Side-chain substitutions in a minibinder against a HicB family antitoxin

The target was a type II toxin-antitoxin system HicB family antitoxin from Desulfovibrionales.

Target sequence: MNTTDNSMTYKGYTTVIKFSAEDDCLIGHLIGFNDIVGFHGDSVEEIRKAFEEAVDFYIESCAKAGRKPNKPYSGRVTLRLPPELHAKLAVQAKASGSSLNNWMVKALDTVTQQQHL

Starting binder sequence: PEESYEFFVEPAKEHGAKPIYEGEFKNHRMTAFLLKSGRAIAIIFDKKTELLEFLFFNSEEDFENMLDRIEAELN

In silico complex, binder last:
């Protein structure tokens, strides 16, 4: 199971939904978007519709303006590691039966969950 | 940039979104529209960062209820 039950995806865009006690509603924004795209709703149904309309509006507006929509983060990143750390990670990944990439992704996912990121 | 803001505002007007608010602030511009769905959208340009913010509201009333807080944030 992926790490969040509070996310939705539509046409390749993803949002994470949070409860706002200050506004007594659900709020969300697009992940991996250069600009800020936010929306809210008082129910799961309302915020899902708001999310989908926000994506449709953005895509349609880009098309009418003759520009390509911004894409979400690809998930591809290049890291420069201290050589000593690289060696330690490689040993640990091999010992666990995982590729270096998969081991690191799991470790990063764990850390971000502890910080509620 | 501010040119990107106009790329979203002008097409919305051309395709039947009803403007319901326009405001100029020291560091921001905002235009809001009522969409055919009954939802409202506020398009906010930050003059310092040159980023856009799109805020979608379930209704014109929801936008109006939040407007004072939005304006306070943009001052």
């Amino acid at each position: 199971m992926n790490t969040t039950d509070n996310s939705m995806t539509y046409k390749g865009y993803t949002t994470v939904i949070k409860f706002s006690a200050e506004d007594d509603c659900l709020i969300g924004h697009l992940i991996g978007f250069n600009d800020i795209v936010g929306f809210h709703g008082d129910s799961v149904e309302e915020i899902r519709k708001a999310f989908e309309e926000a994506v449709d509006f953005y895509i349609e507006s880009c098309a009418k303006a003759g520009r390509k929509p911004n894409k979400p983060y690809s998930g591809r990143v290049t890291l420069r590691l201290p050589p000593e750390l690289h060696a330690k990670l490689a040993v640990q990944a091999k010992a666990s039966g995982s590729s270096l990439n998969n081991w690191m992704v799991k470790a990063l996912d764990t850390v971000t969950q502890q910080q509620h990121l | 940039p501010e040119e990107s803001y106009e790329f979203f505002v002008e097409p919305a007007k051309e395709h039947g979104a009803k403007p319901i608010y326009e405001g100029e602030f020291k560091n921001h511009r905002m235009t809001a529209f009522l969409l055919k769905s009954g939802r409202a959208i506020a398009i906010i340009f930050d003059k310092k960062t040159e980023l856009l913010e799109f805020l979608f509201f379930n209704s014109e009333e929801d936008f109006e209820n939040m407007l004072d807080r939005i304006e306070a944030e943009l001052n």

All structures and changes in binding described here came from a prediction model, and none was measured in the laboratory.

Round 1 tested L35F in the binder's second strand, where the leucine rested against target F57. The variant was predicted to bind more weakly than the starting design, which remained the baseline. The model could not place it reliably on the target, perhaps because the larger ring crowded the space around target F57.

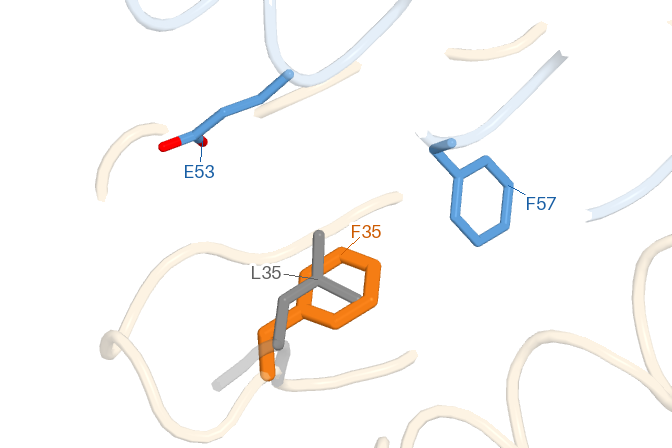
Binder L35F beside target E53 and F57, with the old side chain gray, the new one orange and target residues blue. The close-ups each come from a single predicted structure, whose polar contacts are dashed; the text follows the consensus of the predictions, so the two can differ.

Round 2 made L51H+F56W in the fourth strand. Binder L51 only grazed target N34 and D35, whereas binder F56 lay against target V37, F39, A54 and F57 and paired its backbone with target G38. The pair was predicted to diminish binding, and no dependable complex emerged. Tryptophan may have been too large for that hydrophobic site, although its effect was not separated from the histidine's.

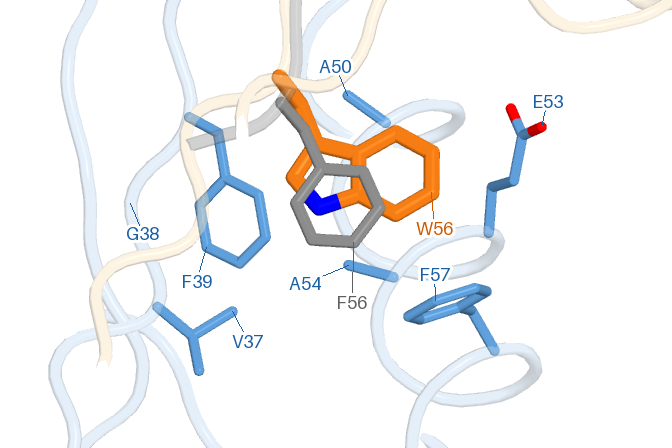
Binder F56W among target V37, F39, A54 and F57.

Round 3 combined R39S+I41L+M66E. Binder R39 touched target A50 and formed a salt bridge with E53, binder I41 met target F57, and binder M66 brushed target D23. By the model, this design was far less likely to bind, and its position was uncertain. Removing a positive charge and adding a negative one, both near acidic target residues, plausibly spoiled the charge complementarity.

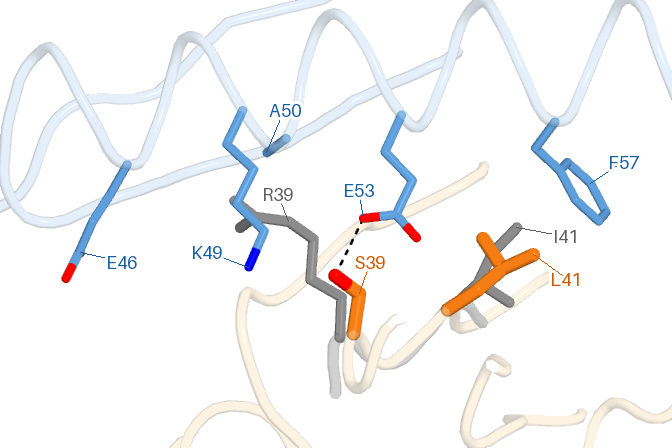
Binder R39S+I41L near target A50, E53 and F57.

Round 4 tried F7A in the first helix, removing a ring that lay on target A65 and R67. Predicted binding was about the same, and the baseline stayed. Alanine kept only a faint contact with target A65, suggesting that the ring had contributed little.

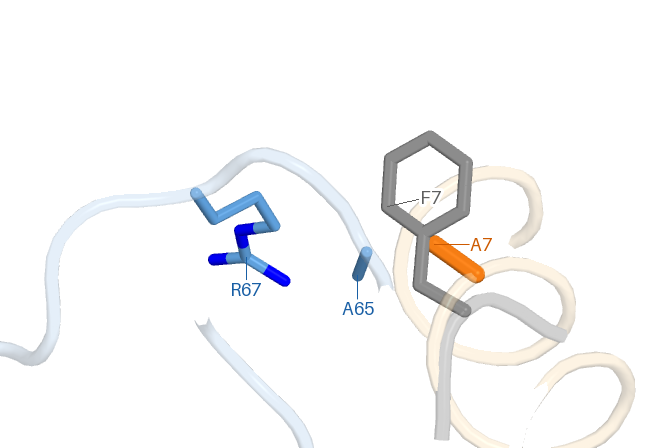
Binder F7A beside target A65 and R67.

Round 5 paired H15R+I41L. Binder H15, in the first helix, hydrogen-bonded to target K64, and binder I41 touched target F57. The variant was predicted to bind about as tightly as the baseline and was not kept. The arginine met target F57 and K64, formed a salt bridge with E60 and hydrogen-bonded to S61, while the leucine still reached target F57. The added contacts brought no evident benefit.

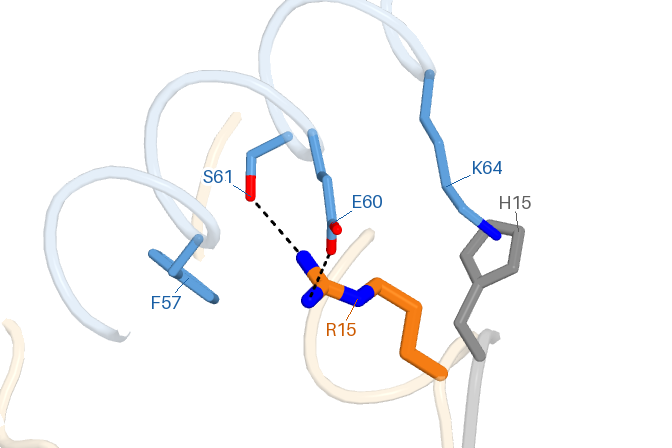
Binder H15R with target F57, E60, S61 and K64.

Round 6 introduced P11L+R39M+L51E. Binder P11 grazed target K64, binder R39 met target A50 and E53, and binder L51 skirted target N34 and D35. The set was predicted to bind more weakly and gave no reliable arrangement. Methionine could not preserve the salt bridge to target E53, and the new glutamate may have been repelled by target D35.

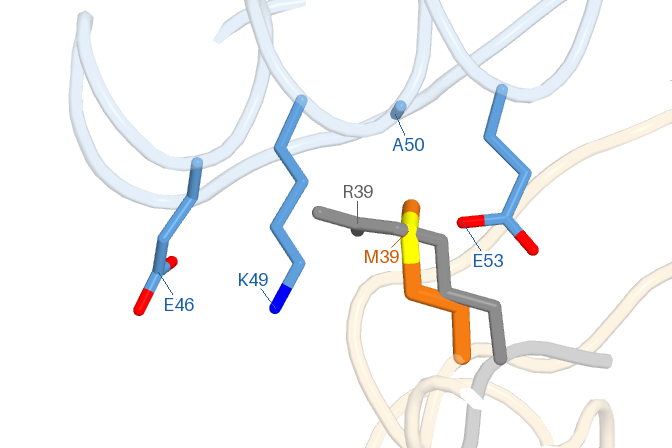
Binder R39M near target E46, K49, A50 and E53.

Round 7 tested L35F+F57L. Binder L35 leaned on target F57, while the binder's own F57 lightly touched target H40. The model rated this design less likely to bind and left its placement unresolved. Since L35F alone had done the same, the loss could not be pinned on F57L.

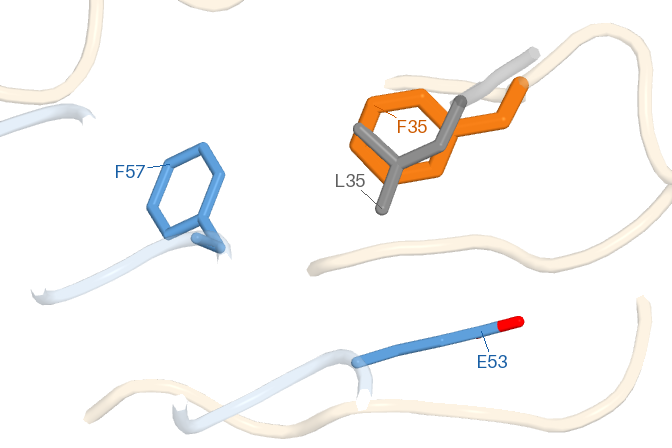
Binder L35F with target E53 and F57.

Round 8 changed consecutive fourth-strand residues with E53K+F54H+L55M. Binder E53 touched target I36, and binder L55 grazed target G38. Between them, binder F54 paired its backbone with target I36 and G38 and set its ring against target V37 and F57. The substitutions were predicted to diminish binding. No trustworthy complex was available, but a polar histidine against hydrophobic side chains was one plausible cause.

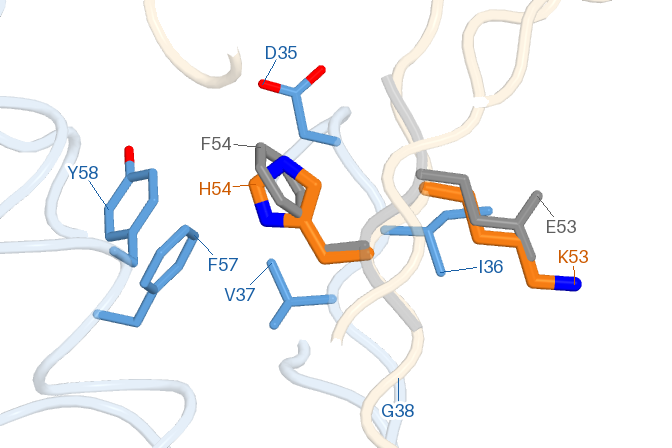
Binder E53K+F54H near target I36, V37, G38 and F57.

Round 9 made H15R+F54L+M66R. Binder H15 had hydrogen-bonded to target K64, binder F54 had lain on target V37 and F57, and binder M66, in the second helix, had scarcely reached target D23. The variant was predicted to bind more tightly and became the baseline.

Binder R15 formed a salt bridge with target E60, and binder L54 preserved the backbone pairing and hydrophobic contacts. Binder R66 touched target H40 and formed a salt bridge with D23. Elsewhere, binder P11 reached target S61, binder R39 and D62 gained hydrogen bonds to the target's E46 backbone and H40 respectively, and binder N58 lost its bond to target E46. Better charge pairing probably helped, although no substitution was isolated and H15R had brought no gain alongside I41L.

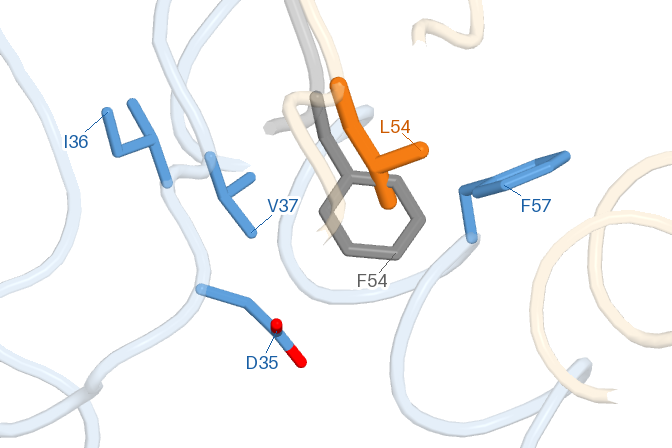
Binder F54L beside target I36, V37 and F57.

Round 10 added S4D+N58L to this baseline. Binder S4 had marginal contact with target R67, as did the binder's loop residue N58 with target H40, G41 and E46. Predicted binding was essentially unchanged, so the pair was dropped. The aspartate formed a salt bridge with target R67 and the leucine lay on target H40. Losses elsewhere, including the bond from binder R39 to the target E46 backbone, may have offset these gains.

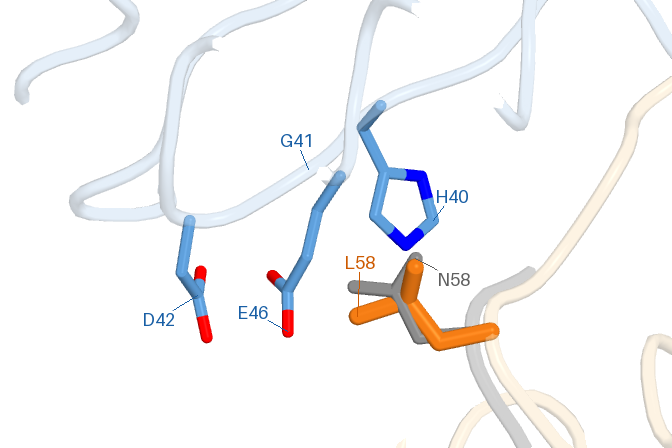
Binder N58L near target H40, G41, D42 and E46.

Round 11 tried F8T+L35I+R39Q. Binder F8 sat against target F57, Y58 and S61, and binder L35 now only skimmed target E53. Binder R39 touched target K49 and A50, bonded to the E46 backbone and paired with the charge of E53. The design was predicted to bind far more weakly and could not be positioned with confidence. Losing an aromatic contact and a salt bridge together was a likely explanation.

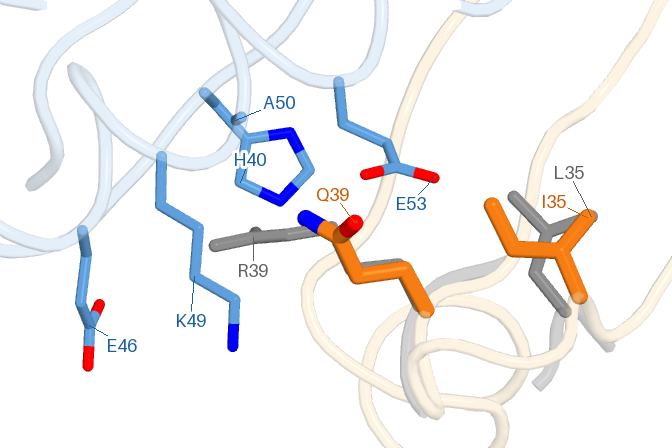
Binder L35I+R39Q near target E46, K49, A50 and E53.

Round 12 combined F8M+F56E+R69K. Binder F8 contacted target F57, Y58 and S61, binder F56 rested on target F39, A54 and F57, and binder R69 formed salt bridges with target E22 and D23. By the model, the variant was far less likely to bind, and its contacts were undefined. Burying a glutamate among hydrophobic groups seemed the most costly change, though the others may have contributed.

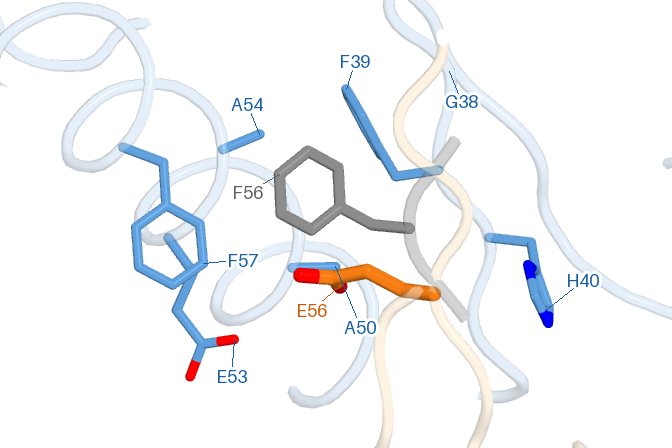
Binder F56E among target G38, F39, A54 and F57.

Round 13 altered loop positions with S37R+N58Q. Binder S37 hydrogen-bonded to target E53, and binder N58 lay loosely beside target H40, G41 and E46. The design was about as likely to bind, by the model, and the baseline stood. The arginine formed a salt bridge with target E53 and the glutamine bonded to the target H40 backbone, but binder R39 again lost its bond to target E46. The exchange of polar contacts appeared roughly even.

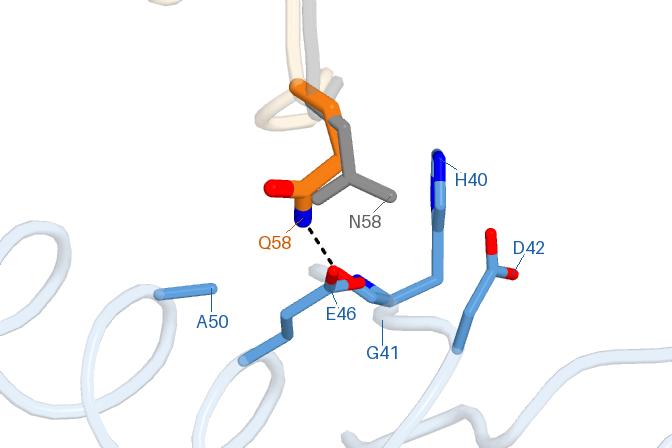
Binder N58Q with target H40, G41, D42 and E46.

Round 14 tested F7M+L51E+L54F. Binder F7 touched target C62, A65 and R67, binder L51 lay on target N34, and binder L54 met target V37 and F57. The combination was predicted to diminish binding. The methionine retained only target A65, the glutamate hardly reached target N34, and the restored phenylalanine kept its backbone pairing and target V37 but missed target F57. Binder L52 also lost a backbone hydrogen bond to target D35. Several small losses probably added up.

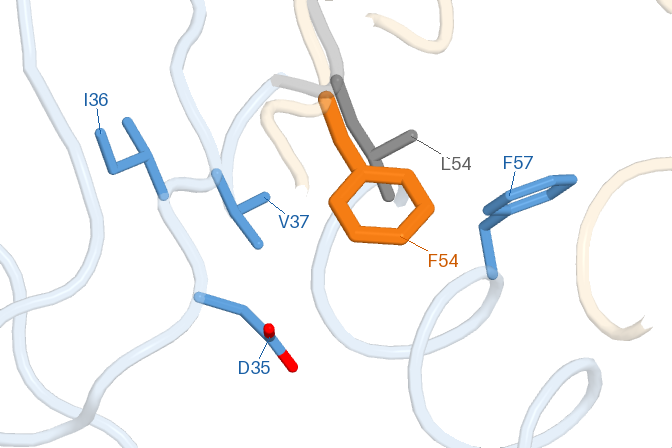
Binder L54F beside target D35, I36, V37 and F57.

Round 15 introduced A12W+L51R+L52K. Binder A12 abutted target F57, binder L51 touched target N34, and binder L52 lay on target D35 while its backbone bonded to D35 and I36. The variant was predicted to bind far more weakly, with no credible bound structure. Tryptophan may have overfilled the space beside target F57, or the charged residues may have disturbed the strand pairing.

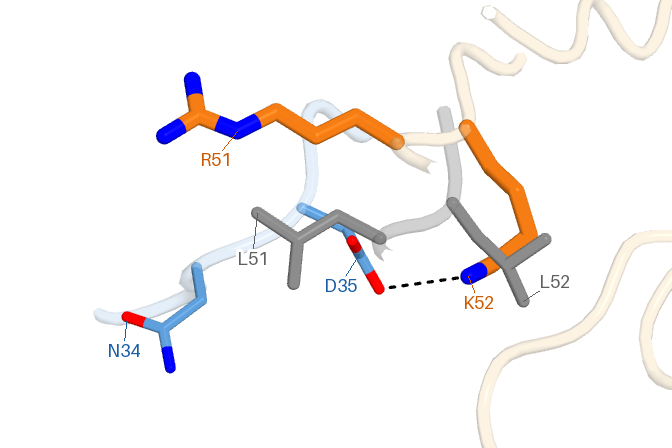
Binder L51R+L52K near target N34 and D35.

Round 16 paired P11V+N58K. Binder P11, in the first helix, touched target S61 and K64, while binder N58 made only glancing contact with target H40, G41 and E46. The pair was predicted to boost binding greatly and was carried into the baseline. The valine kept the proline's contacts and added target F57 and E60. The lysine lay along target H40, G41 and D42, forming a salt bridge with D42 that neither leucine nor glutamine had made. Replacing proline may also have steadied the helix, but the shares of the two substitutions were not separated.

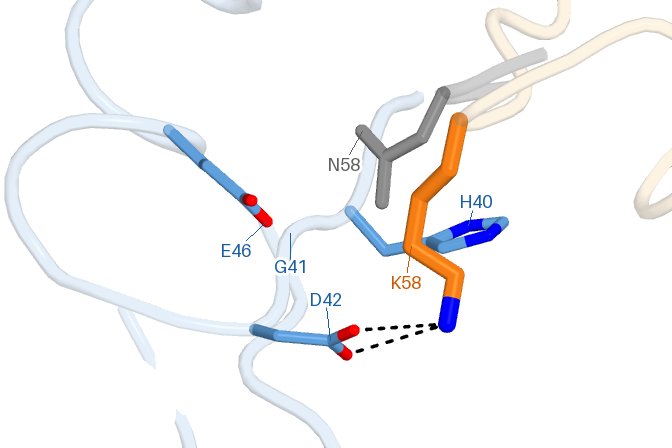
Binder N58K beside target H40, G41, D42 and E46.

Round 17 made F57L alone, at a fourth-strand position that now rested on target H40. The design was predicted to bind more tightly and became the baseline. The leucine still touched target H40, and the gains appeared elsewhere. Binder F56 added a backbone hydrogen bond with target H40, binder L55 settled on target G38, and binder R39 formed a salt bridge with target E46, although binder D62 lost its bond to target H40. The smaller side chain may have let the strands pair further, a benefit that L35F or the different baseline could have obscured in round 7.

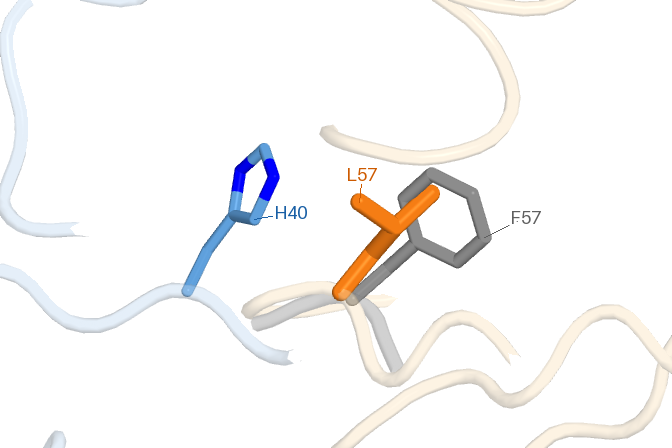
Binder F57L beside target H40.

The best design overall carried P11V+H15R+F54L+F57L+N58K+M66R. It was predicted to bind far more tightly than the starting design, and its interface was modelled with confidence.

Final binder sequence: PEESYEFFVEVAKERGAKPIYEGEFKNHRMTAFLLKSGRAIAIIFDKKTELLELLFLKSEEDFENRLDRIEAELN

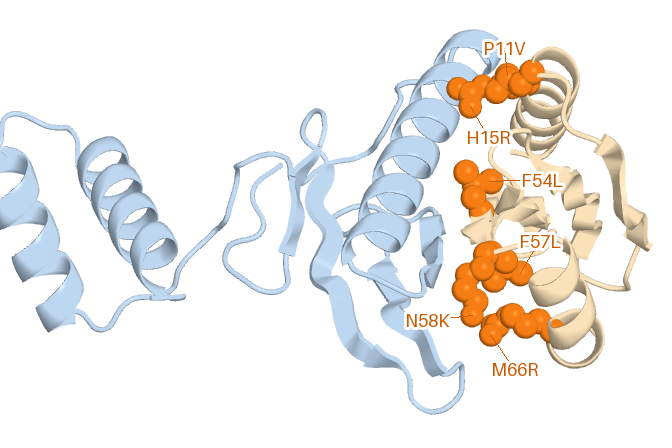
The whole final complex, with the target pale blue, the binder pale orange and the side chains that differ from the start as orange spheres.

The predictions favored a binder whose fourth strand paired with the target's strand, through backbone bonds from binder L52, L54 and F56 to target I36, G38 and H40. The preferred side chains there were hydrophobic, with phenylalanine at binder position 56 and leucine at 54 and 57. Target F57 formed the center of a nonpolar cluster that included binder V11, A12, I41, I43, L54 and F56. Binder F8 covered the neighboring helix surface, whereas the ring of binder F7 appeared dispensable.

Around this core, the predictions favored long, positively charged side chains facing the target's acids: binder R15 with target E60, R39 with target E46 and E53, K58 with target D42, R66 with target D23, and R69 with target E22 and D23. An extra salt bridge did not by itself ensure a predicted gain. The model disfavored phenylalanine at binder position 35. It also disfavored combinations that removed binder R39 or F8, put tryptophan at 12 or 56, or placed polar or charged residues at 51, 52, 54 or 56, although none of those changes was tested alone.